Researcher: The target is the uncharacterized protein ycf53 from Cyanidium caldarium: MNRIRFISLILNLDSCDSNIQEYSRLAYVHDLNKLMDENFVSLLLIILKLAKNSKRLQPTYHNVYLFNLLKSYALSEIDGYVLGHFSRGFVNTLMHYKNAQYETLESLLSANNFFEANKFTQQILLELAGEQSKQRNWMYFTDVHSINHQSVSDLNHLWELYSQGNFGFSIQKRIWISVNKNWKKFWKKIGWINSNSKWLKYPGEFMWAVNAPPGHLPLFNQLRGVYVLEFIFDYYL

The starting antibody Fv is: VH: QVQLVQSGAEVKKPGASVKVSCETSGYTFTSYGISWVRQAPGHGLEWMGWISAYNGDTNYAQKLQGRVTMTTDTSTSTAYMELRSLRSDDTAVYYCARDEWFGEDAFDIWGQGTLVTVSS VL: DIQMTQSPSSVSASVGDRVTITCRASQGIRNWLAWFQHKPGKAPKLLIYAASSLQSGVPSRFSGSGSGTDFTLTISSLQPEDFATYYCQQDNRYPLTFGQGTRLEIK

Backbone model:
């Protein structure tokens, strides 16, 4: 892949990627790393500035990955630009999410801290489900009805974008449908149960990295029933 | 307010079976698991396995596989542990503990313990 | 299986002393370690979870530290009620395993 293709990905991804869940290609994303040097990083920063100023920039997993890669070079110009224009986070800034907790979630996801991002996702869901769920520290099956649809969609969008399309409730839903809504096949395919159909030990036996099985994260406790996750799949995605 | 109350002490002969009960109260029984832990005299704590009160799924310690059966009764909010083919080294205090499987604070609430003595 | 090794096996200390108990895992467990206090005739009591998080209702003189394979429980100012046996437990992988215990005697 050449540098012209990187520029095309920044500028044209929304026309080439009408559905972001269709573009989970880790090998393609890894090839982007092979072409980076400081001169190209500076060029990509200039292109990002121009795209943002046009007000047409929409987050995709490619430009989220690129933004994080630019940040990893720790150049003073990059740090200054990020602080000045993306202090709330790249996706939060572009999408104007209203919930301040999504800034924290994005920060955790951008740092590849999937363990803490998963814990924080559970906290967000409990707060959205109401005061009793928050105090109890788990959700009764009827509490899911109180969750705002857009909040679930926004939360899922962050997971998809920062996992190169590998994680999120939407990815889990797709896999669940692909196994004809069979829960045990679903759990095995996303890696929540092992080959002996035994539940993995939380947290140490779960995978907290982007190379986990598709749909592995975020976790959702199935030993309190499947209803909450099924409702999310059927009605909020 | 959360309580786990176990059945009383038992004396058994080698080769017999024992079934210890763990009656729960003060919380939604089907929303947590139950782990079983034992302590032989002069020894440390040993995890035996756990059971989901929601659907009956189990995970047993390998060295007890084939000899242990864990069950629940939702109508009485009670968990049971049965250990078969008892040996003298099964003499121990047996504990049940509430298990927040997706939590970081495992075994937050314990039963009072049940002494099982296996003597020839 | 992950082996948990505690040191020392027993300790005698006076009221007011600082006591330190160590626990070593046979393989990395990140911070998924709990500490329990066990008094004769009573159920074990959870003190510390996730290596350093203090359980609700546990006095602040108890603290935990460590990650990976090496962990420490510290009692900063020993009280008469702290006479007990202390166990570490890895919460990382099945089967869950405990250390052999450290008996604390107050003199």
């Amino acid at each position: 892949m050449n540098r012209i293709r990187f520029i095309s990905l920044i500028l044209n991804l929304d026309s080439c990627d009408s559905n972001i869940q269709e573009y989970s290609r880790l090998a393609y994303v890894h090839d982007l790393n092979k072409l980076m040097d400081e001169n190209f990083v500076s060029l990509l920063l200039i292109i990002l500035k121009l795209a943002k100023n046009s007000k047409r920039l929409q987050p995709t997993y490619h430009n989220v990955y690129l933004f994080n890669l630019l940040k990893s070079y720790a150049l003073s110009e990059i740090d200054g630009y990020v602080l000045g224009h993306f202090s709330r986070g790249f996706v939060n800034t572009l999408m104007h999410y209203k919930n301040a907790q999504y800034e924290t979630l994005e920060s955790l996801l951008s740092a590849n801290n999937f363990f803490e991002a998963n814990k924080f996702t559970q906290q967000i869901l409990l707060e959205l489900a109401g005061e009793q769920s928050k105090q109890r520290n788990w959700m009764y099956f009827t509490d899911v009805h109180s969750i705002n649809h857009q909040s679930v969609s926004d939360l899922n969008h962050l997971w998809e974008l920062y996992s190169q399309g590998n994680f999120g409730f939407s990815i889990q839903k797709r896999i669940w449908i692909s196994v004809n809504k069979n829960w045990k096949k679903f759990w095995k395919k996303i890696g929540w149960i092992n080959s002996n159909s035994k539940w993995l030990k939380y947290p140490g036996e779960f995978m907290w990295a982007v190379n986990a099985p598709p749909g592995h994260l975020p976790l959702f406790n199935q030993l309190r029933g499947v209803y909450v996750l099924e409702f999310i799949f059927d009605y909020y995605l | 307010q959360v309580q786990l109350v176990q059945s009383g002490a038992e004396v058994k002969k080698p080769g017999a079976s024992v079934k210890v009960s763990c009656e729960t109260s003060g919380y939604t029984f089907t929303s947590y698991g139950i782990s079983w832990v034992r302590q032989a005299p002069g020894h440390g704590l040993e995890w035996m396995g756990w059971i989901s009160a929601y659907n009956g799924d189990t995970n047993y310690a390998q060295k007890l596989q084939g000899r242990v059966t864990m069950t629940t009764d939702t109508s009485t909010s009670t968990a049971y542990m049965e250990l078969r083919s008892l040996r003298s080294d099964d003499t121990a205090v047996y504990y049940c503990a509430r298990d927040e499987w997706f939590g970081e604070d495992a075994f937050d609430i314990w039963g009072q313990g049940t002494l099982v003595t296996v003597s020839s | 299986d992950i082996q948990m090794t505690q040191s020392p096996s027993s300790v005698s200390a006076s009221v007011g002393d600082r006591v330190t108990i160590t626990c070593r895992a046979s393989q990395g467990i990140r911070n998924w370690l709990a500490w329990f206090q066990h008094k004769p005739g009573k159920a074990p009591k959870l003190l510390i979870y996730a290596a350093s998080s203090l359980q609700s209702g546990v006095p602040s003189r108890f603290s935990g530290s460590g990650s990976g394979t090496d962990f420490t429980l510290t009692i900063s100012s020993l009280q008469p009620e702290d006479f007990a046996t202390y166990y570490c437990q890895q919460d990382n992988r099945y089967p869950l395993t405990f250390g052999q215990g450290t008996r604390l005697e107050i003199k």

Where do they meet?

Modeller: Mostly on target loops. Numbering is sequential along each chain; antibody residues carry VH or VL, and the rest are the target's. CDR-H2 gathers around L223, CDR-H3 touches W199, Y202 and N221, and acidic side chains pair with K119, K201 and R224. All structures and outcomes here are computed, not measured.

Researcher: How does VH Y54W + VH W101V + VL L96W fare?

Modeller: It ranks far worse than the start. Originally, VH Y54 lies against L223, R224 and G225, VH W101 against W199, N221 and L223, and VL L96 against K201. The candidate has no reliable pose. Losing the large CDR-H3 ring or crowding the other positions could be responsible.

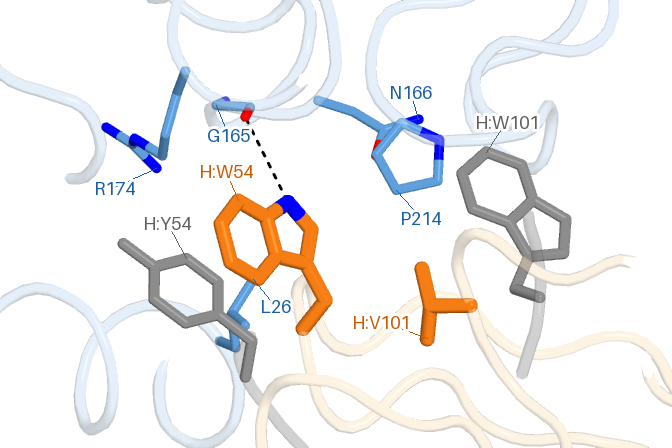
VH W101V and VH Y54W, with the old binder overlaid on the new pose, old side chains gray, new ones orange, and target L26, G165, N166, R174 and P214 blue. Dashes in these pictures mark polar contacts in a single prediction; some don't hold up in repeat predictions, and the text doesn't count them.

Researcher: What about VH Y54T + VH E100D + VL D91Q?

Modeller: Predicted affinity decreases, so the start stays. VH T54 touches L223 and hydrogen-bonds to its backbone, but leaves R224 and G225. VH D100 in CDR-H3 keeps the R224 salt bridge and adds a hydrogen bond to N221. VL Q91 in CDR-L3 keeps a backbone hydrogen bond to K201 but loses the salt bridge. No single edit can be blamed.

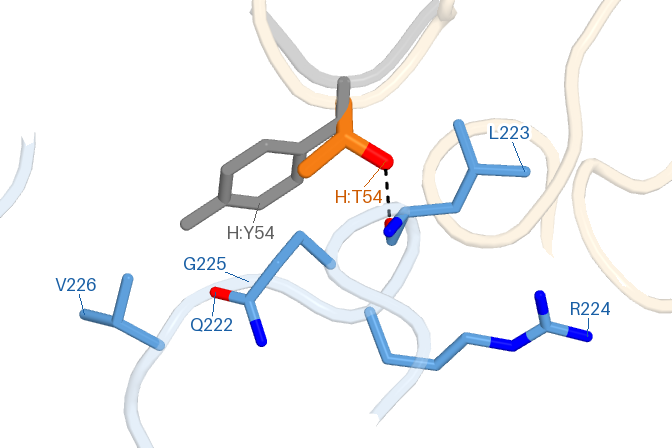
VH Y54T beside target L223, R224 and G225.

Researcher: And VH S35H + VL R30S + VL N31S?

Modeller: It is predicted to bind far worse than the start, and its placement is uncertain. Among these CDR-H1 and CDR-L1 residues, only VL R30 even grazes the target beforehand, at W208, so the contacts don't explain the drop.

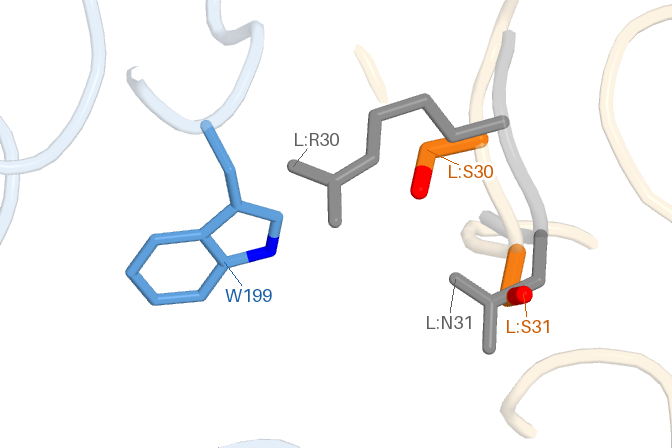
VL R30S and VL N31S with target W199, the old binder overlaid on the new pose.

Researcher: What happens with VH G33A + VL R30S + VL N31S?

Modeller: It ranks slightly better and becomes the best design so far. None of the new residues holds a steady contact, and VH D57 stops resting against W199, leaving the gain unexplained. The shared VL edits suggest that VH S35H causes the previous drop.

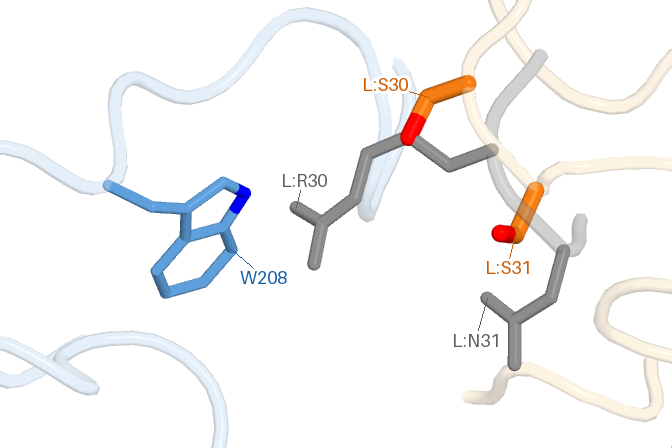
VL R30S and VL N31S near target W208.

Researcher: From there, VH Y54Q?

Modeller: Predicted affinity is about unchanged, and tyrosine stays. Glutamine covers the same L223, R224 and G225, although VH W50 loses L223. An aromatic ring seems optional at this CDR-H2 position.

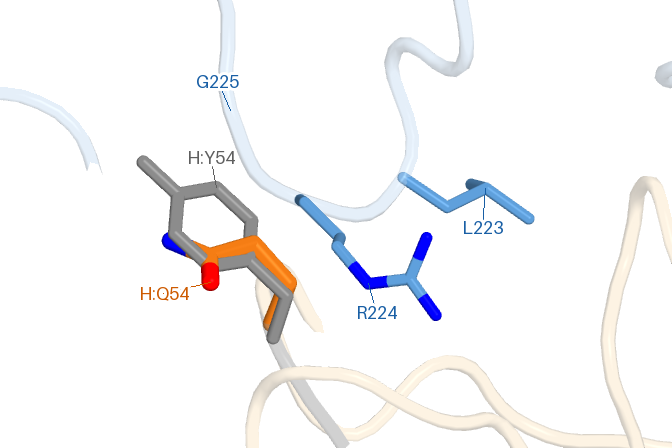
VH Y54Q with target L223, R224 and G225.

Researcher: How about VL W32N?

Modeller: That candidate ranks worse and is dropped. The CDR-L1 tryptophan spans F115 and P203, whereas asparagine reaches only P203. CDR-L3 gains hydrogen bonds to G204 but loses its K201 salt bridge. A broad ring probably suits this nonpolar patch better than a small amide.

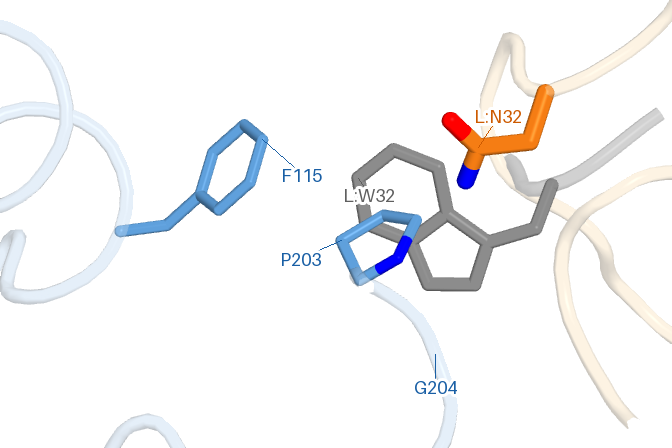
VL W32N with target F115, P203 and G204.

Researcher: What does VH N55F do?

Modeller: Predicted affinity increases, and the edit is carried forward. The CDR-H2 asparagine only brushes L223, while phenylalanine sits against both L223 and the helix residue W187. Burying these hydrophobic side chains likely provides the gain.

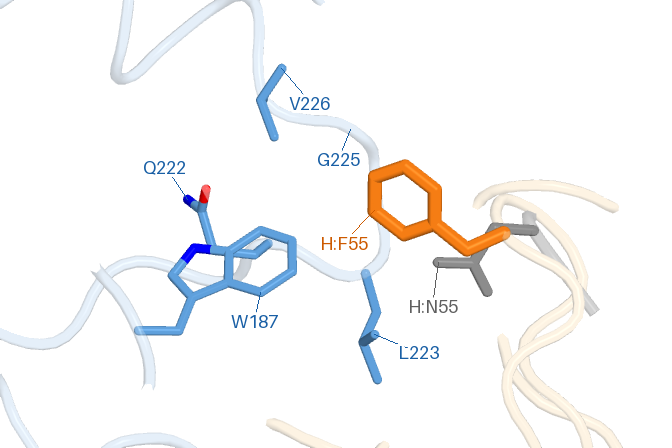
VH N55F with target W187, L223 and V226.

Researcher: And VL D91Y?

Modeller: It ranks about the same and isn't kept. Tyrosine leans on K201 in place of a backbone hydrogen bond. Among other shifts, VL R93 gains a salt bridge to E205 while VH E100 loses its bridge to R224, so the changes may cancel.

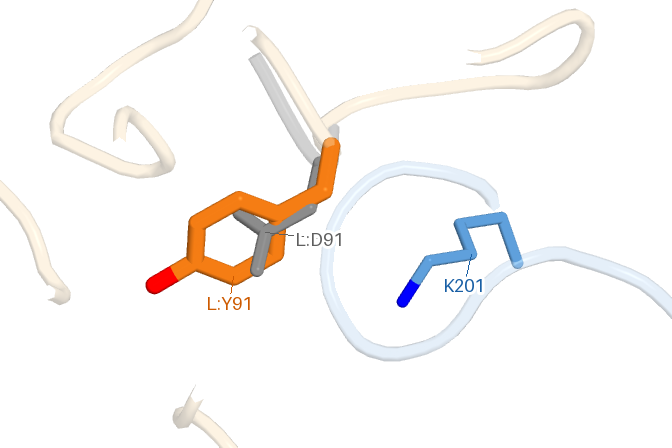
VL D91Y beside target K201.

Researcher: What about VH S52I + VH F102L + VL D91Y?

Modeller: It is roughly level with the best design so far, which stays. VH I52 in CDR-H2 contacts W199 and L223, where serine only skims L223. VH L102 in CDR-H3 trades Q122 for F206 and F220, and VL Y91 makes only glancing contacts. Meanwhile, VH F55 exchanges L223 for V226. Gains and losses could be masking each other.

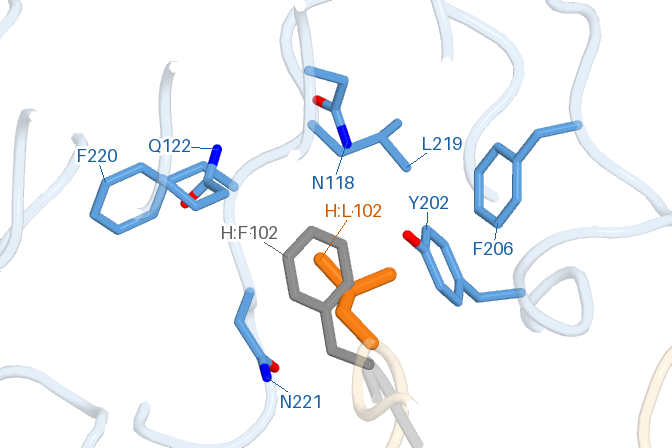
VH F102L among target Y202, F206, L219 and F220.

Researcher: And VH F102L alone?

Modeller: It is predicted to bind better and is kept. Leucine retains Y202, L219 and N221, again replacing Q122 with F206 and F220. VH W101 also gains W192, and VH S52 settles against L223. A branched side chain may fit this largely hydrophobic pocket better than a flat ring. The accompanying edits apparently offset this benefit in the previous candidate.

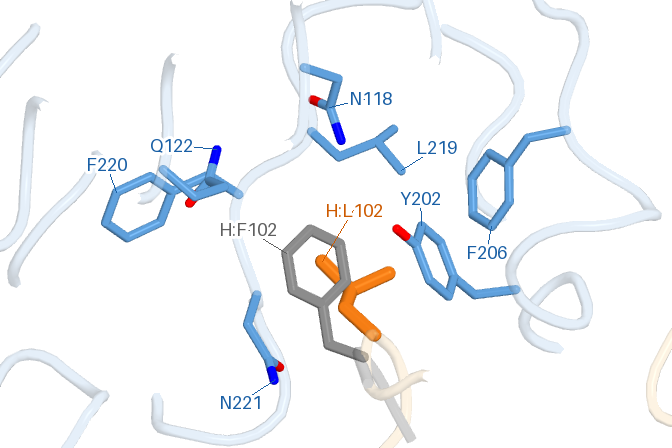
VH F102L with target Q122, Y202, F206, L219, F220 and N221.

Researcher: How does VL D91Y do on this background?

Modeller: Predicted affinity hardly moves, so aspartate remains. Here it forms a salt bridge with K201, whereas tyrosine just grazes K201 and Y202. CDR-H3 also loses W192 and F220. The contacts don't explain why these losses cost so little.

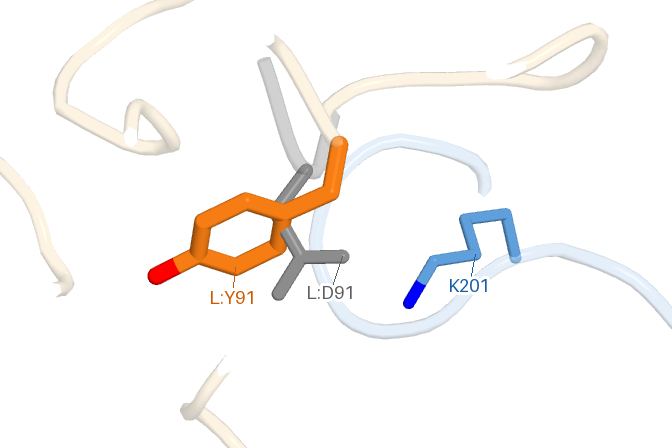
VL D91Y near target K201.

Researcher: What of VH S52L + VL D91G + VL N92S?

Modeller: The ranking is essentially unchanged, and nothing carries forward. VH L52 adds W199 to its L223 contact, but VH W50 loses both, suggesting that packing is merely redistributed. VL G91 replaces the K201 salt bridge with a backbone hydrogen bond, and the backbone bond at VL 92 moves from E205 to G204.

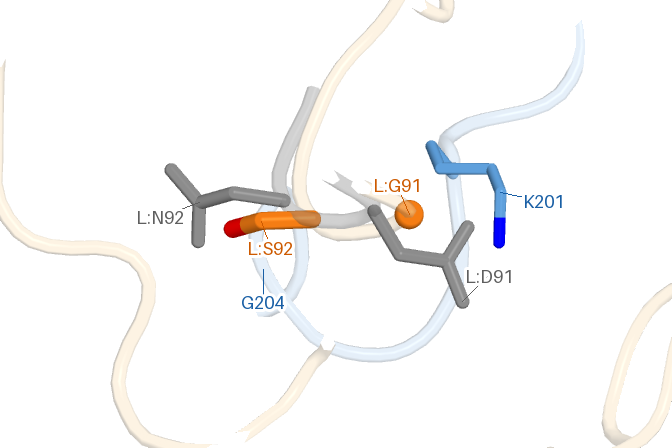
VL N92S and VL D91G with target K201 and G204.

Researcher: And VH A106D + VL D91Y?

Modeller: It is predicted to bind about as well, and isn't adopted. VH A106 in CDR-H3 has no lasting contact, but aspartate there takes over the K201 salt bridge, while VL Y91 rests against K201 and P203. The lysine can apparently find its counter-charge on either chain.

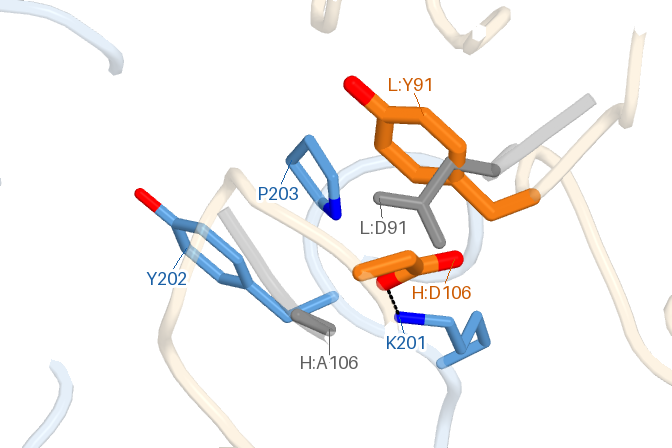
VL D91Y and VH A106D with target K201, Y202 and P203.

Researcher: How about VH G103S + VL D91Y + VL R93K?

Modeller: It ranks about equal, so the best design so far stands. VH S103 in CDR-H3 skims Y202, as glycine does. VL Y91 swaps the K201 salt bridge for a backbone hydrogen bond. VL K93 preserves the positive charge beside E205 and adds G204, a conservative change.

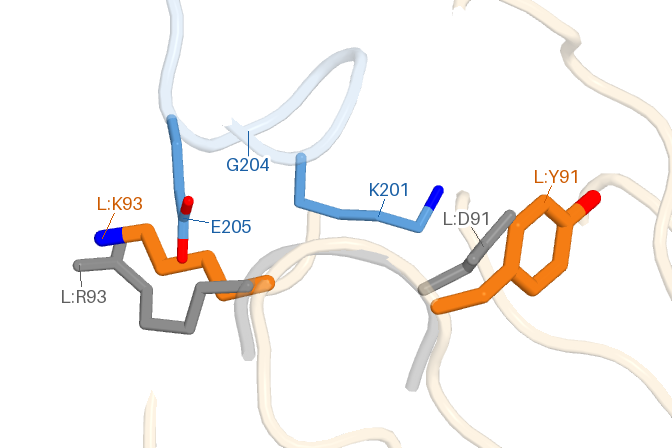
VL D91Y and VL R93K with target K201, G204 and E205.

Researcher: Which design is best overall?

Modeller: The one carrying VH G33A + VH N55F + VH F102L + VL R30S + VL N31S. It ranks far better than the start, with a confidently predicted interface: VH: QVQLVQSGAEVKKPGASVKVSCETSGYTFTSYAISWVRQAPGHGLEWMGWISAYFGDTNYAQKLQGRVTMTTDTSTSTAYMELRSLRSDDTAVYYCARDEWLGEDAFDIWGQGTLVTVSS VL: DIQMTQSPSSVSASVGDRVTITCRASQGISSWLAWFQHKPGKAPKLLIYAASSLQSGVPSRFSGSGSGTDFTLTISSLQPEDFATYYCQQDNRYPLTFGQGTRLEIK

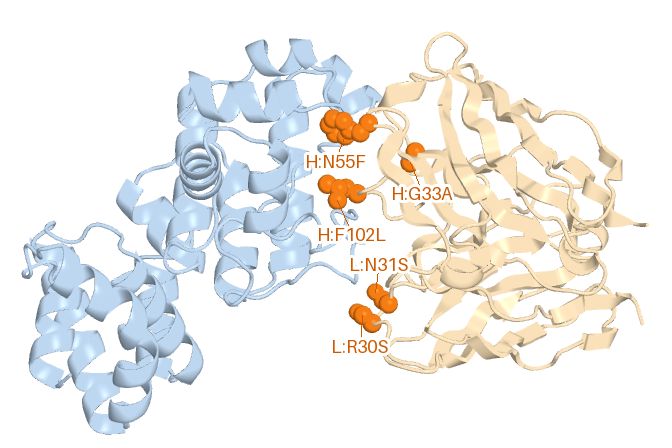
The final complex, with the target pale blue, the binder pale orange and side chains that differ from the start as orange spheres.

Researcher: What does this target want from a binder?

Modeller: The predictions favor well-fitted hydrophobic side chains: phenylalanine at VH 55 against W187 and L223, leucine at VH 102 among Y202, F206, L219 and F220, and tryptophan at VL 32 across F115 and P203. Single edits support each. VH W101 also looks central, though it is never edited alone.

Around them, VH E100, VH E104 and VL D91 pair with R224, K119 and K201, but VL 91 tolerates losing its charge. Glutamine serves about as well as tyrosine at VH 54, and candidates with more bulk at VH 52 show no gain. The predictions argue against a small polar residue like asparagine at VL 32 and, less certainly because the edits come in groups, against histidine at VH 35 or shrinking VH W101.